# Reading a nanobody interface on an Rv3235 family protein

A helix-borne phenylalanine stands out at this site on an Rv3235 family protein from Micrococcaceae, offering its ring to a nanobody's framework and CDR2. All structures and binding outcomes here are computational estimates, and none has been measured.

Target: MDRIFRRPAVTASERKTVLELSHAVSRAVFEIIAGYRSVGQLAFVMEPECVKKLRAQAILQTGGYTLQPEPGTSHGQVRSLHLWPTLSGAYECSVIVAFKHRVRAVALRIEPWHGRWQITNVEMI

Starting nanobody: DVQLVESGGGLVQPGGSLRLSCAASESLSSIRILAWYRQGPGEQRELVAVITGESKTKYADSVKGRFTISRDNAKNMVYLLMSNLRPEDTAVYYCNRLLSYPWGQGTQVTVSS

A model of the two together, with the target as the first chain:
């Protein structure tokens, strides 16, 4: 009983694209909170309400200022990424990101939007 | 790691056109989301255009209708065709994976009368 009640298989290309987006966004979100990246860079791939929420969180941490990190600056490294397609055609993703002295988690929801993929929810844990 | 090298910049008149190229050191098929960025004098680096492995695109409002991003996986190339160039398009242009480090050298585009 392996295929009757399951969503049709997603393409390998689609899954790889969503995985790459999830990987990039999960690191970028923490860079924004730390003040190293402008939240505007996520506007291309993130729903406006999500951008607004993330901007508010960044302001609470840094006052909204953005710094350019030096080359070789220790950024978070993705330790694990678990990606699940949903029946609606979205994906949900859990990412563990390691930093020098701690580990952080982020949950993402990724939905199709006009032939592209868009982040519709971000929760940092 | 795949290296991405930008080229094709130069001096152009307002209203002119340029085609920027980005050569990958390895197969582009392993890179799903590619982007062009630019950084003007004294400005922050901004995202200009994005293209996926499925050739879906998105553009900054400031360049919509004037710029076209494309990819040729067989040649391991990403392109940015820039038309109707304006002085405010003057910048160093960079090609990279979406939201990634490190940055390459970039290629200078100067739009001047």
């Amino acid at each position: 009983m392996d295929r009757i009640f399951r969503r049709p298989a997603v393409t390998a290309s689609e899954r790889k694209t969503v995985l790459e987006l999830s990987h990039a966004v999960s690191r970028a979100v923490f860079e924004i909170i730390a003040g190293y990246r402008s939240v505007g860079q996520l506007a291309f791939v993130m729903e406006p309400e999500c951008v607004k929420k993330l901007r508010a969180q960044a302001i609470l941490q840094t006052g909204g200022y953005t710094l350019q990190p030096e080359p070789g600056t220790s950024h978070g490294q993705v330790r694990s990424l678990h990606l699940w397609p949903t029946l609606s055609g979205a994906y949900e993703c859990s990412v563990i990101v390691a930093f020098k002295h701690r580990v952080r988690a982020v949950a993402l929801r990724i939905e199709p939007w006009h032939g592209r993929w868009q982040i519709t929810n971000v929760e940092m844990i | 790691d795949v290296q991405l090298v930008e080229s094709g910049g130069g001096l152009v008149q307002p209203g002119g056109s340029l085609r920027l190229s980005c050569a990958a050191s390895e197969s582009l098929s392993s890179i799903r989301i590619l982007a062009w960025y630019r950084q003007g004098p004294g400005e922050q680096r901004e995202l200009v255009a994005v293209i996926t492995g499925e050739s879906k695109t998105k553009y900054a409002d400031s360049v919509k209708g004037r710029f076209t991003i494309s990819r040729d996986n067989a040649k391991n190339m990403v392109y940015l065709l820039m038309s109707n160039l304006r002085p405010e398009d003057t910048a160093v242009y960079y090609c990279n994976r979406l939201l990634s480090y490190p940055w390459g050298q970039g290629t200078q585009v100067t739009v001047s009368s």

Numbering is sequential along each chain and follows no antibody scheme. The phenylalanine is target Phe44, met by binder Leu47, Val50, Lys58 and Ala60. CDR1 lies along the helix bearing target Thr17, Glu20 and Leu21, while CDR3 reaches toward target Arg37. Each mutant is built on and compared with the incumbent, the best design so far.

## 1. Gly53Asp

The Gly53Asp mutant is predicted to lose much of the incumbent's binding strength. Binder Gly53, in CDR2, has no steady target contact, and the mutant yields no reliable pose, so contacts do not explain the loss. The starting design stays.

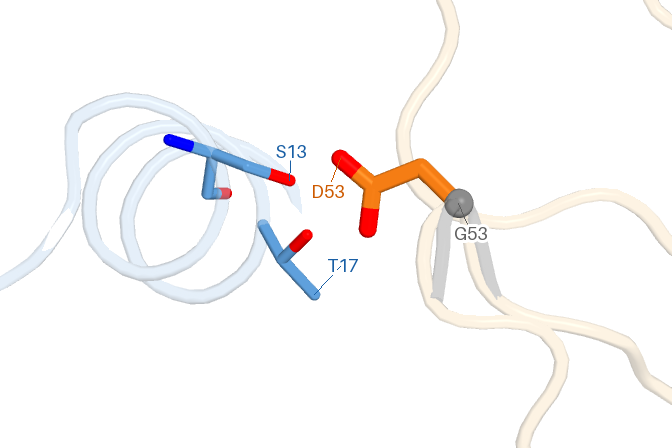
Gly53Asp laid onto the earlier pose near target Ser13 and Thr17, with the old side chain gray, the new one orange and target residues blue. Throughout, dashed lines are the polar contacts of just the one model drawn; the text goes by what most predictions agree on, which may be fewer bonds.

## 2. Ile33Asn

The predicted affinity with Ile33Asn trails the incumbent's by far. Binder Ile33, in CDR1, rests on target Thr17 and Leu21 and makes a backbone hydrogen bond to target Glu20. The mutant finds no convincing placement, plausibly because a polar amide is a poor partner for leucine. It is dropped.

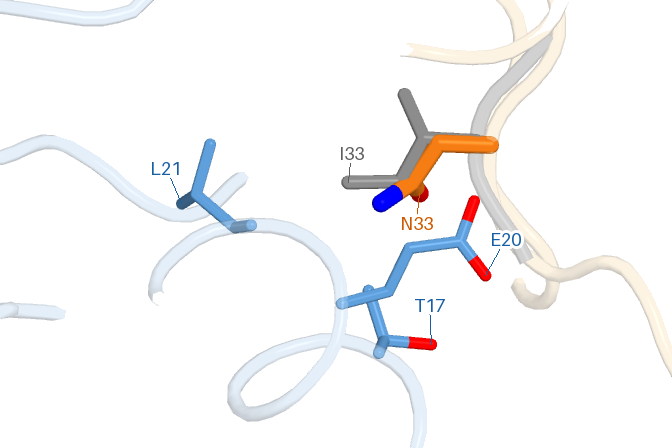
Ile33Asn overlaid on the earlier pose beside target Thr17, Glu20 and Leu21.

## 3. Ile33Thr, Glu54Gln, Tyr59Leu, Leu99Glu

With Ile33Thr, Glu54Gln, Tyr59Leu and Leu99Glu, the complex is expected to form far less readily, and no dependable pose emerges. In the incumbent, binder Leu99 of CDR3 nestles against target Ala24, Val25, Ala28, Arg37, Gln41 and Leu42, a largely nonpolar patch where a carboxylate could be costly. But the mutant also alters binder Ile33, Glu54 (hydrogen-bonded to target Ser13 and Thr17) and Tyr59 (grazing target Phe44), so blame cannot be assigned. All are discarded.

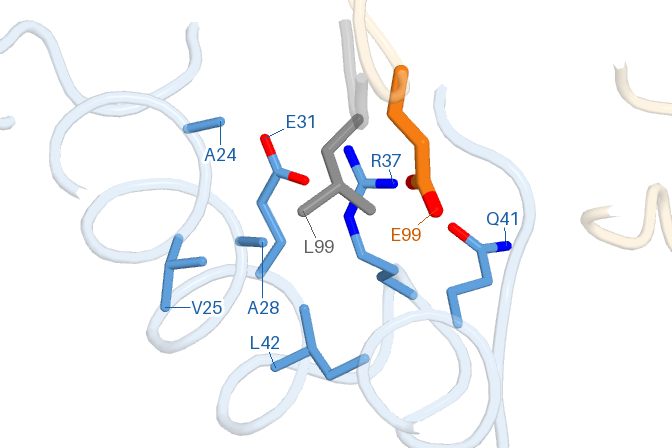
Leu99Glu overlaid on the earlier pose among target Ala24, Val25, Ala28, Arg37, Gln41 and Leu42.

## 4. Ile31Arg, Arg32His, Ile33Asn, Thr57Gln

Together, Ile31Arg, Arg32His, Ile33Asn and Thr57Gln greatly weaken the predicted interaction, leaving the pose uncertain. In the incumbent, binder Ile31 brushes target Glu20, binder Arg32 lies against target Lys16, Thr17 and Glu20, and binder Thr57 makes a backbone hydrogen bond to target Arg116. Ile33Asn alone already gives a large loss, so this says little about the other edits. The incumbent stands.

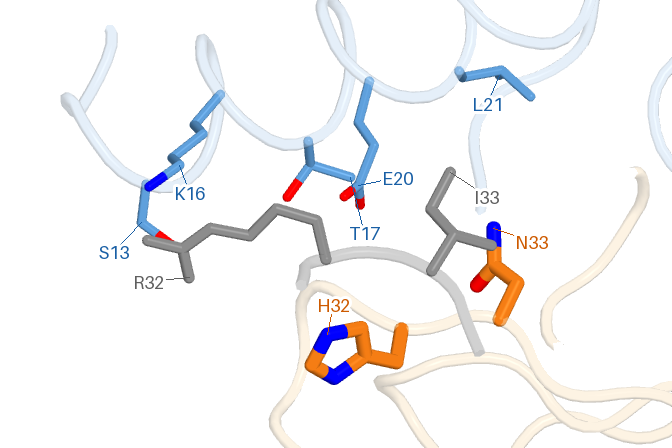
Arg32His and Ile33Asn beside target Ser13, Lys16, Thr17, Glu20 and Leu21.

## 5. Tyr59Ile, Leu98Lys, Leu99Phe, Tyr101Ile

The computed outcome for Tyr59Ile, Leu98Lys, Leu99Phe and Tyr101Ile is a large loss, with no trustworthy pose. Binder Leu98 sits loosely by target Leu21, Ala24 and Val45, unpromising surroundings for a charge. Phenylalanine might crowd the niche of binder Leu99, and binder Tyr101 gives up the ring that meets target Arg37, Pro69 and His75. No cause is isolated, and nothing is kept.

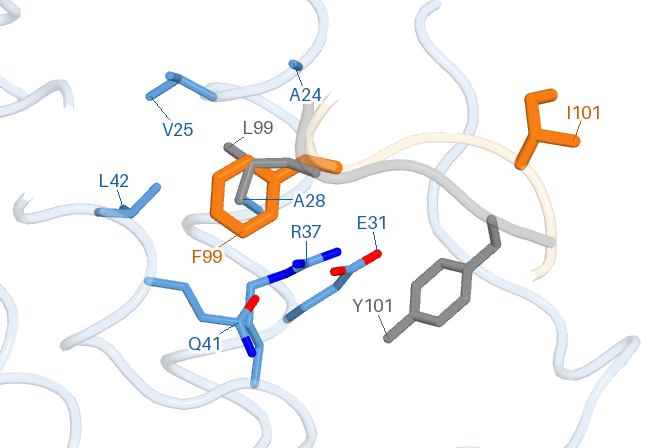
Leu99Phe and Tyr101Ile overlaid on the earlier pose near target Ala24, Val25, Ala28, Glu31, Arg37 and Leu42.

## 6. Ile33Val

The modelled interaction of the Ile33Val mutant is far weaker than the incumbent's. Valine keeps the branched, nonpolar character and is just one carbon smaller, yet no reliable pose results. This suggests that the fit against target Thr17 and Leu21 depends on reach as well as hydrophobicity. Binder Ile33 stays.

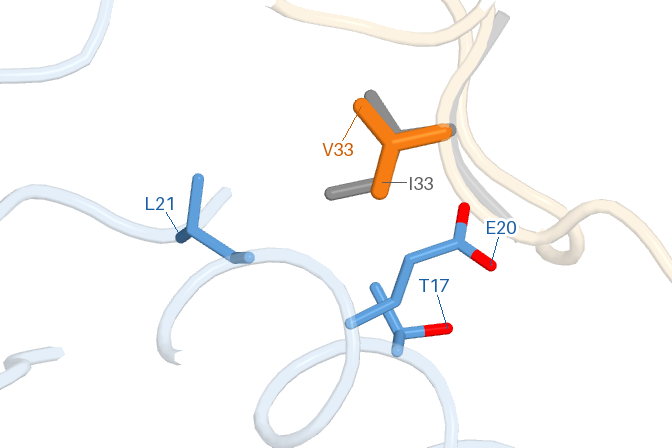
Ile33Val beside target Thr17, Glu20 and Leu21.

## 7. Val50Ile, Lys58Arg, Tyr59His, Tyr101Asp

The expected affinity with Val50Ile, Lys58Arg, Tyr59His and Tyr101Asp roughly equals the incumbent's. Binder Ile50 still meets target Phe44, and binder His59 only skims it. Binder Arg58 reproduces the lysine's hydrogen bond to that residue's backbone, along with its packing and its like-charge proximity to target Arg116. Binder Asp101 trades aromatic packing for a salt bridge to target Arg37 but lies near negative target Glu31, so the effects may cancel. The incumbent remains.

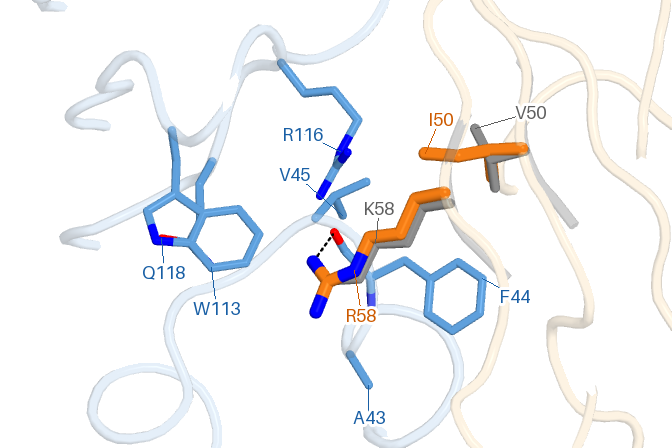
Lys58Arg and Val50Ile near target Phe44, Val45 and Arg116.

## 8. Arg32Phe

Upon Arg32Phe, the complex is predicted to form much less readily. Binder Arg32 stretches over polar target Lys16, Thr17 and Glu20, its backbone hydrogen-bonded to the glutamate. The mutant has no credible pose; a rigid, uncharged ring probably suits this surface less than a flexible cation. The arginine stays.

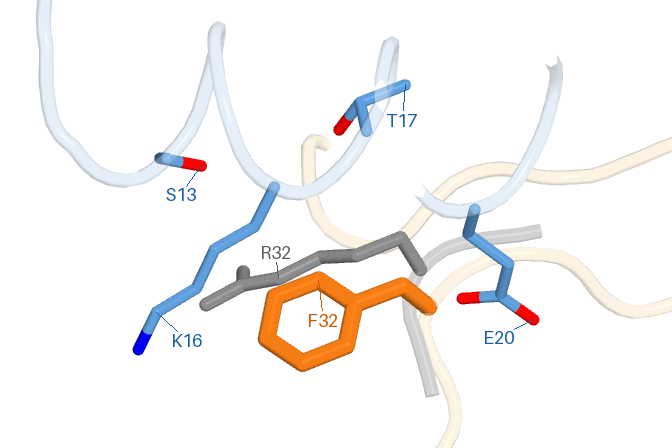
Arg32Phe beside target Ser13, Lys16, Thr17 and Glu20.

## 9. Leu98Phe

Leu98Phe strengthens the predicted interaction. Where binder Leu98 only grazes target Leu21, Ala24 and Val45, phenylalanine packs against Leu21 and Val45. The larger side chain appears to fill nonpolar space that leucine leaves open. This mutant becomes the incumbent.

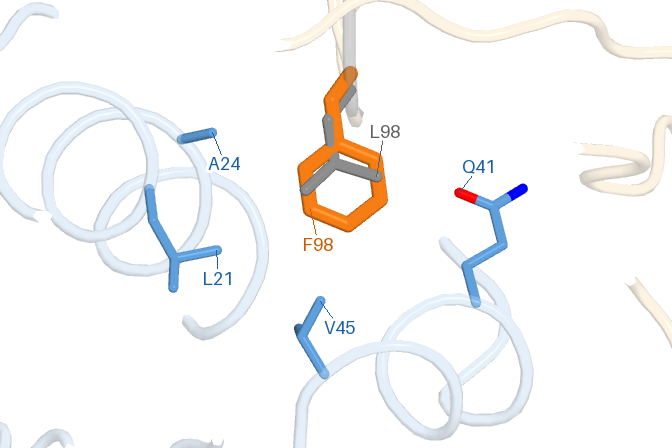
Leu98Phe among target Leu21, Ala24, Gln41 and Val45.

## 10. Ile31Val

The computed outcome for Ile31Val is a wash. Either side chain makes only glancing contact with target Glu20, so the missing carbon presumably has little to do here, unlike at binder position 33. The edit is not adopted.

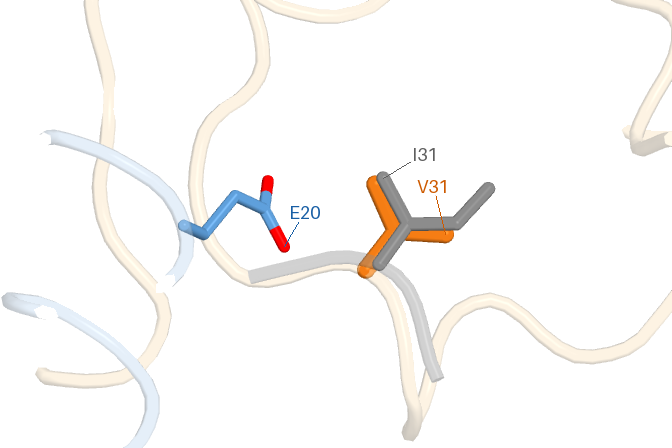
Ile31Val beside target Glu20.

## 11. Ile31Val, Gly53Asp, Ser55Thr, Lys56Asn

The mutant combining Ile31Val, Gly53Asp, Ser55Thr and Lys56Asn gains predicted strength over the incumbent. The contacts offer no clear reason. Binder Val31 still brushes target Glu20, binder Asp53 and Thr55 have no steady partners, and target Thr17 loses its packing with binder Ile33 and its hydrogen bond with binder Glu54.

Binder Asn56 skims target Gly115, whereas the lysine also skimmed target Arg116. Removing a positive charge there may help, though that edit is not isolated. Gly53Asp, so costly in the starting design, is tolerated in this setting. All four edits carry forward.

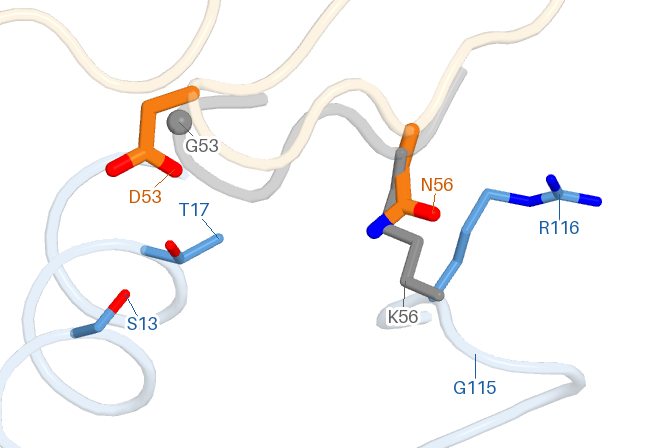
Lys56Asn and Gly53Asp with target Ser13, Thr17, Gly115 and Arg116.

## 12. Phe98Ser

The modelled affinity with Phe98Ser falls far short of the incumbent's, and no reliable pose is found. A small, polar serine cannot replace the ring against target Leu21 and Val45, which supports the inference that this spot needs nonpolar bulk. Binder Phe98 stays.

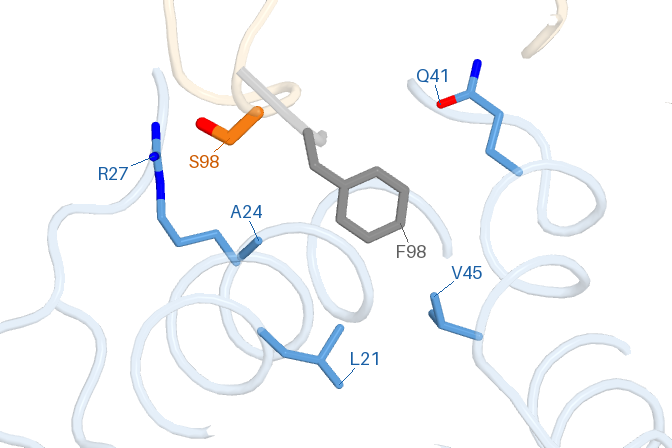
Phe98Ser overlaid on the earlier pose near target Leu21, Ala24, Gln41 and Val45.

## 13. Ile33Pro

With Ile33Pro, the complex is expected to form far less readily, and its geometry is uncertain. Binder Ile33 now packs against target Glu20 and Leu21 and retains its backbone hydrogen bond to Glu20. Proline has a shorter reach, lacks a backbone NH and constrains the loop, any of which could matter. It is set aside.

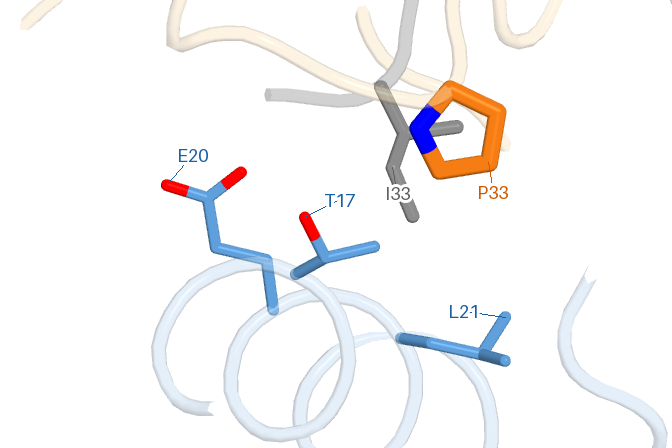
Ile33Pro beside target Thr17, Glu20 and Leu21.

## 14. Thr52Ile

Thr52Ile strengthens the computed interaction. Binder Thr52 has by now no steady contact, while isoleucine lightly touches target Thr17 and Val45. Nearby, binder Asp53 gains packing and a hydrogen bond with target Thr17, and binder Asn56 settles against target Arg116, although binder Arg45 loses a backbone hydrogen bond to target Gln41. The benefit may come mostly from how CDR2 is seated. This mutant is the new incumbent.

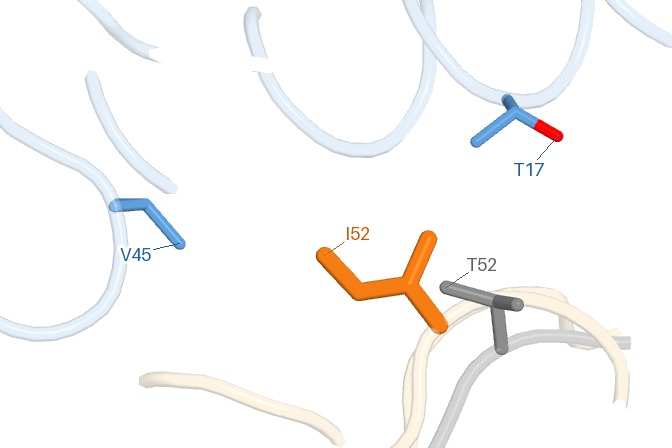
Thr52Ile near target Thr17 and Val45.

## 15. Ile52Tyr

The predicted outcome for Ile52Tyr is a loss. The tyrosine leans on target Arg116 instead of touching target Thr17 and Val45. Binder Asp53 loses its hold on target Thr17 and binder Lys58 its packing on target Arg116, though binder Arg45 regains its bond to target Gln41. The bulky ring seems to disturb its neighbours. Binder Ile52 stays.

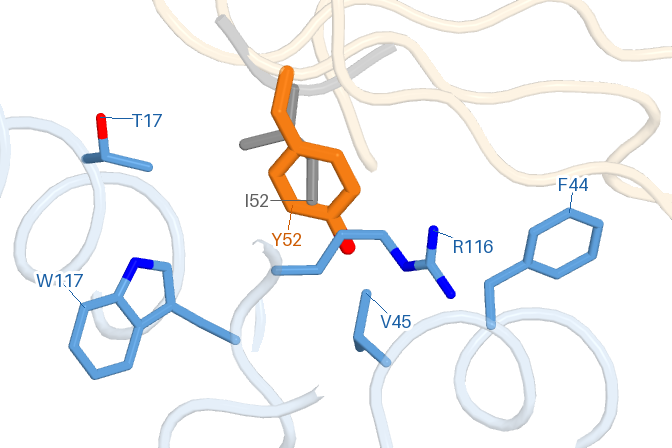
Ile52Tyr among target Thr17, Phe44, Val45, Arg116 and Trp117.

## 16. Tyr101Ile

The Tyr101Ile mutant keeps about the incumbent's predicted strength. Binder Tyr101 now rests only on target His75; isoleucine preserves that contact and adds target Pro69 without evident benefit. An aromatic ring seems dispensable here. The incumbent is unchanged.

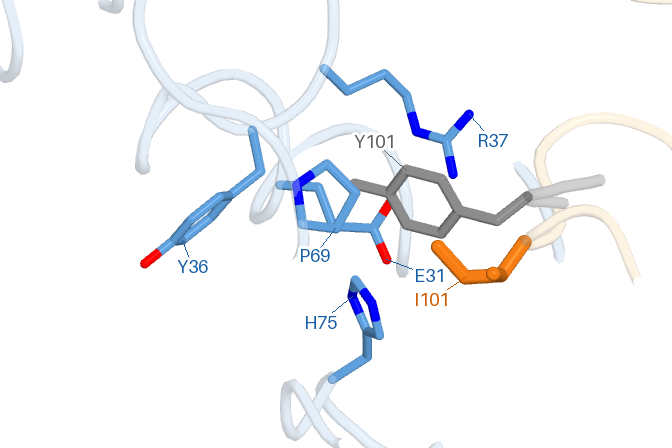
Tyr101Ile near target Arg37, Pro69 and His75.

## What the target wants

The best design overall is mutant 14, carrying Ile31Val, Thr52Ile, Gly53Asp, Ser55Thr, Lys56Asn and Leu98Phe. Its interface is modelled with confidence, and it is predicted to bind far better than the start.

Final nanobody: DVQLVESGGGLVQPGGSLRLSCAASESLSSVRILAWYRQGPGEQRELVAVIIDETNTKYADSVKGRFTISRDNAKNMVYLLMSNLRPEDTAVYYCNRFLSYPWGQGTQVTVSS

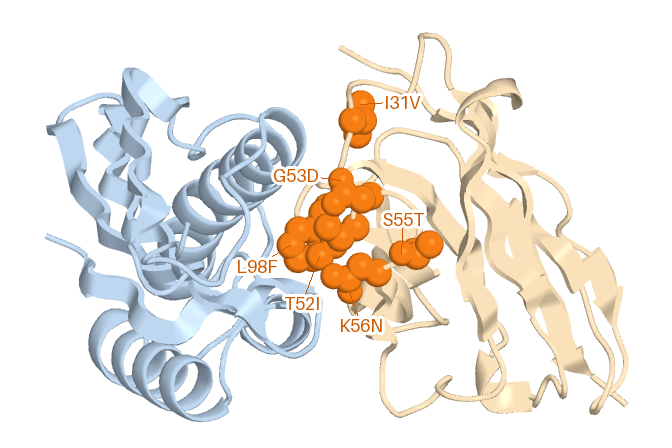
The final complex, with the target pale blue, the binder pale orange and side chains that differ from the start as orange spheres.

The predictions favor a well-fitted nonpolar core: binder Ile33 against target Leu21, and binder Phe98 against target Leu21 and Val45. Binder Leu99 covers target Ala24, Val25, Ala28 and Leu42 and makes a backbone hydrogen bond to target Arg37, though it is never tested alone. Binder Leu47, Val50 and Lys58 cover target Phe44.

Around that core, they favor binder Arg32 along the polar helix face, with the backbones of binder residues 32 and 33 bonded to target Glu20. In CDR2, a medium aliphatic residue at 52 accompanies hydrogen bonds from binder Asp53 to target Thr17 and from binder Asn56 to the backbone of target Gly115. The aspartate's value depends on context. Binder positions 31 and 101 allow some latitude.

The predictions disfavor shorter or polar replacements for binder Ile33, a small polar residue at 98, phenylalanine at 32 and tyrosine at 52.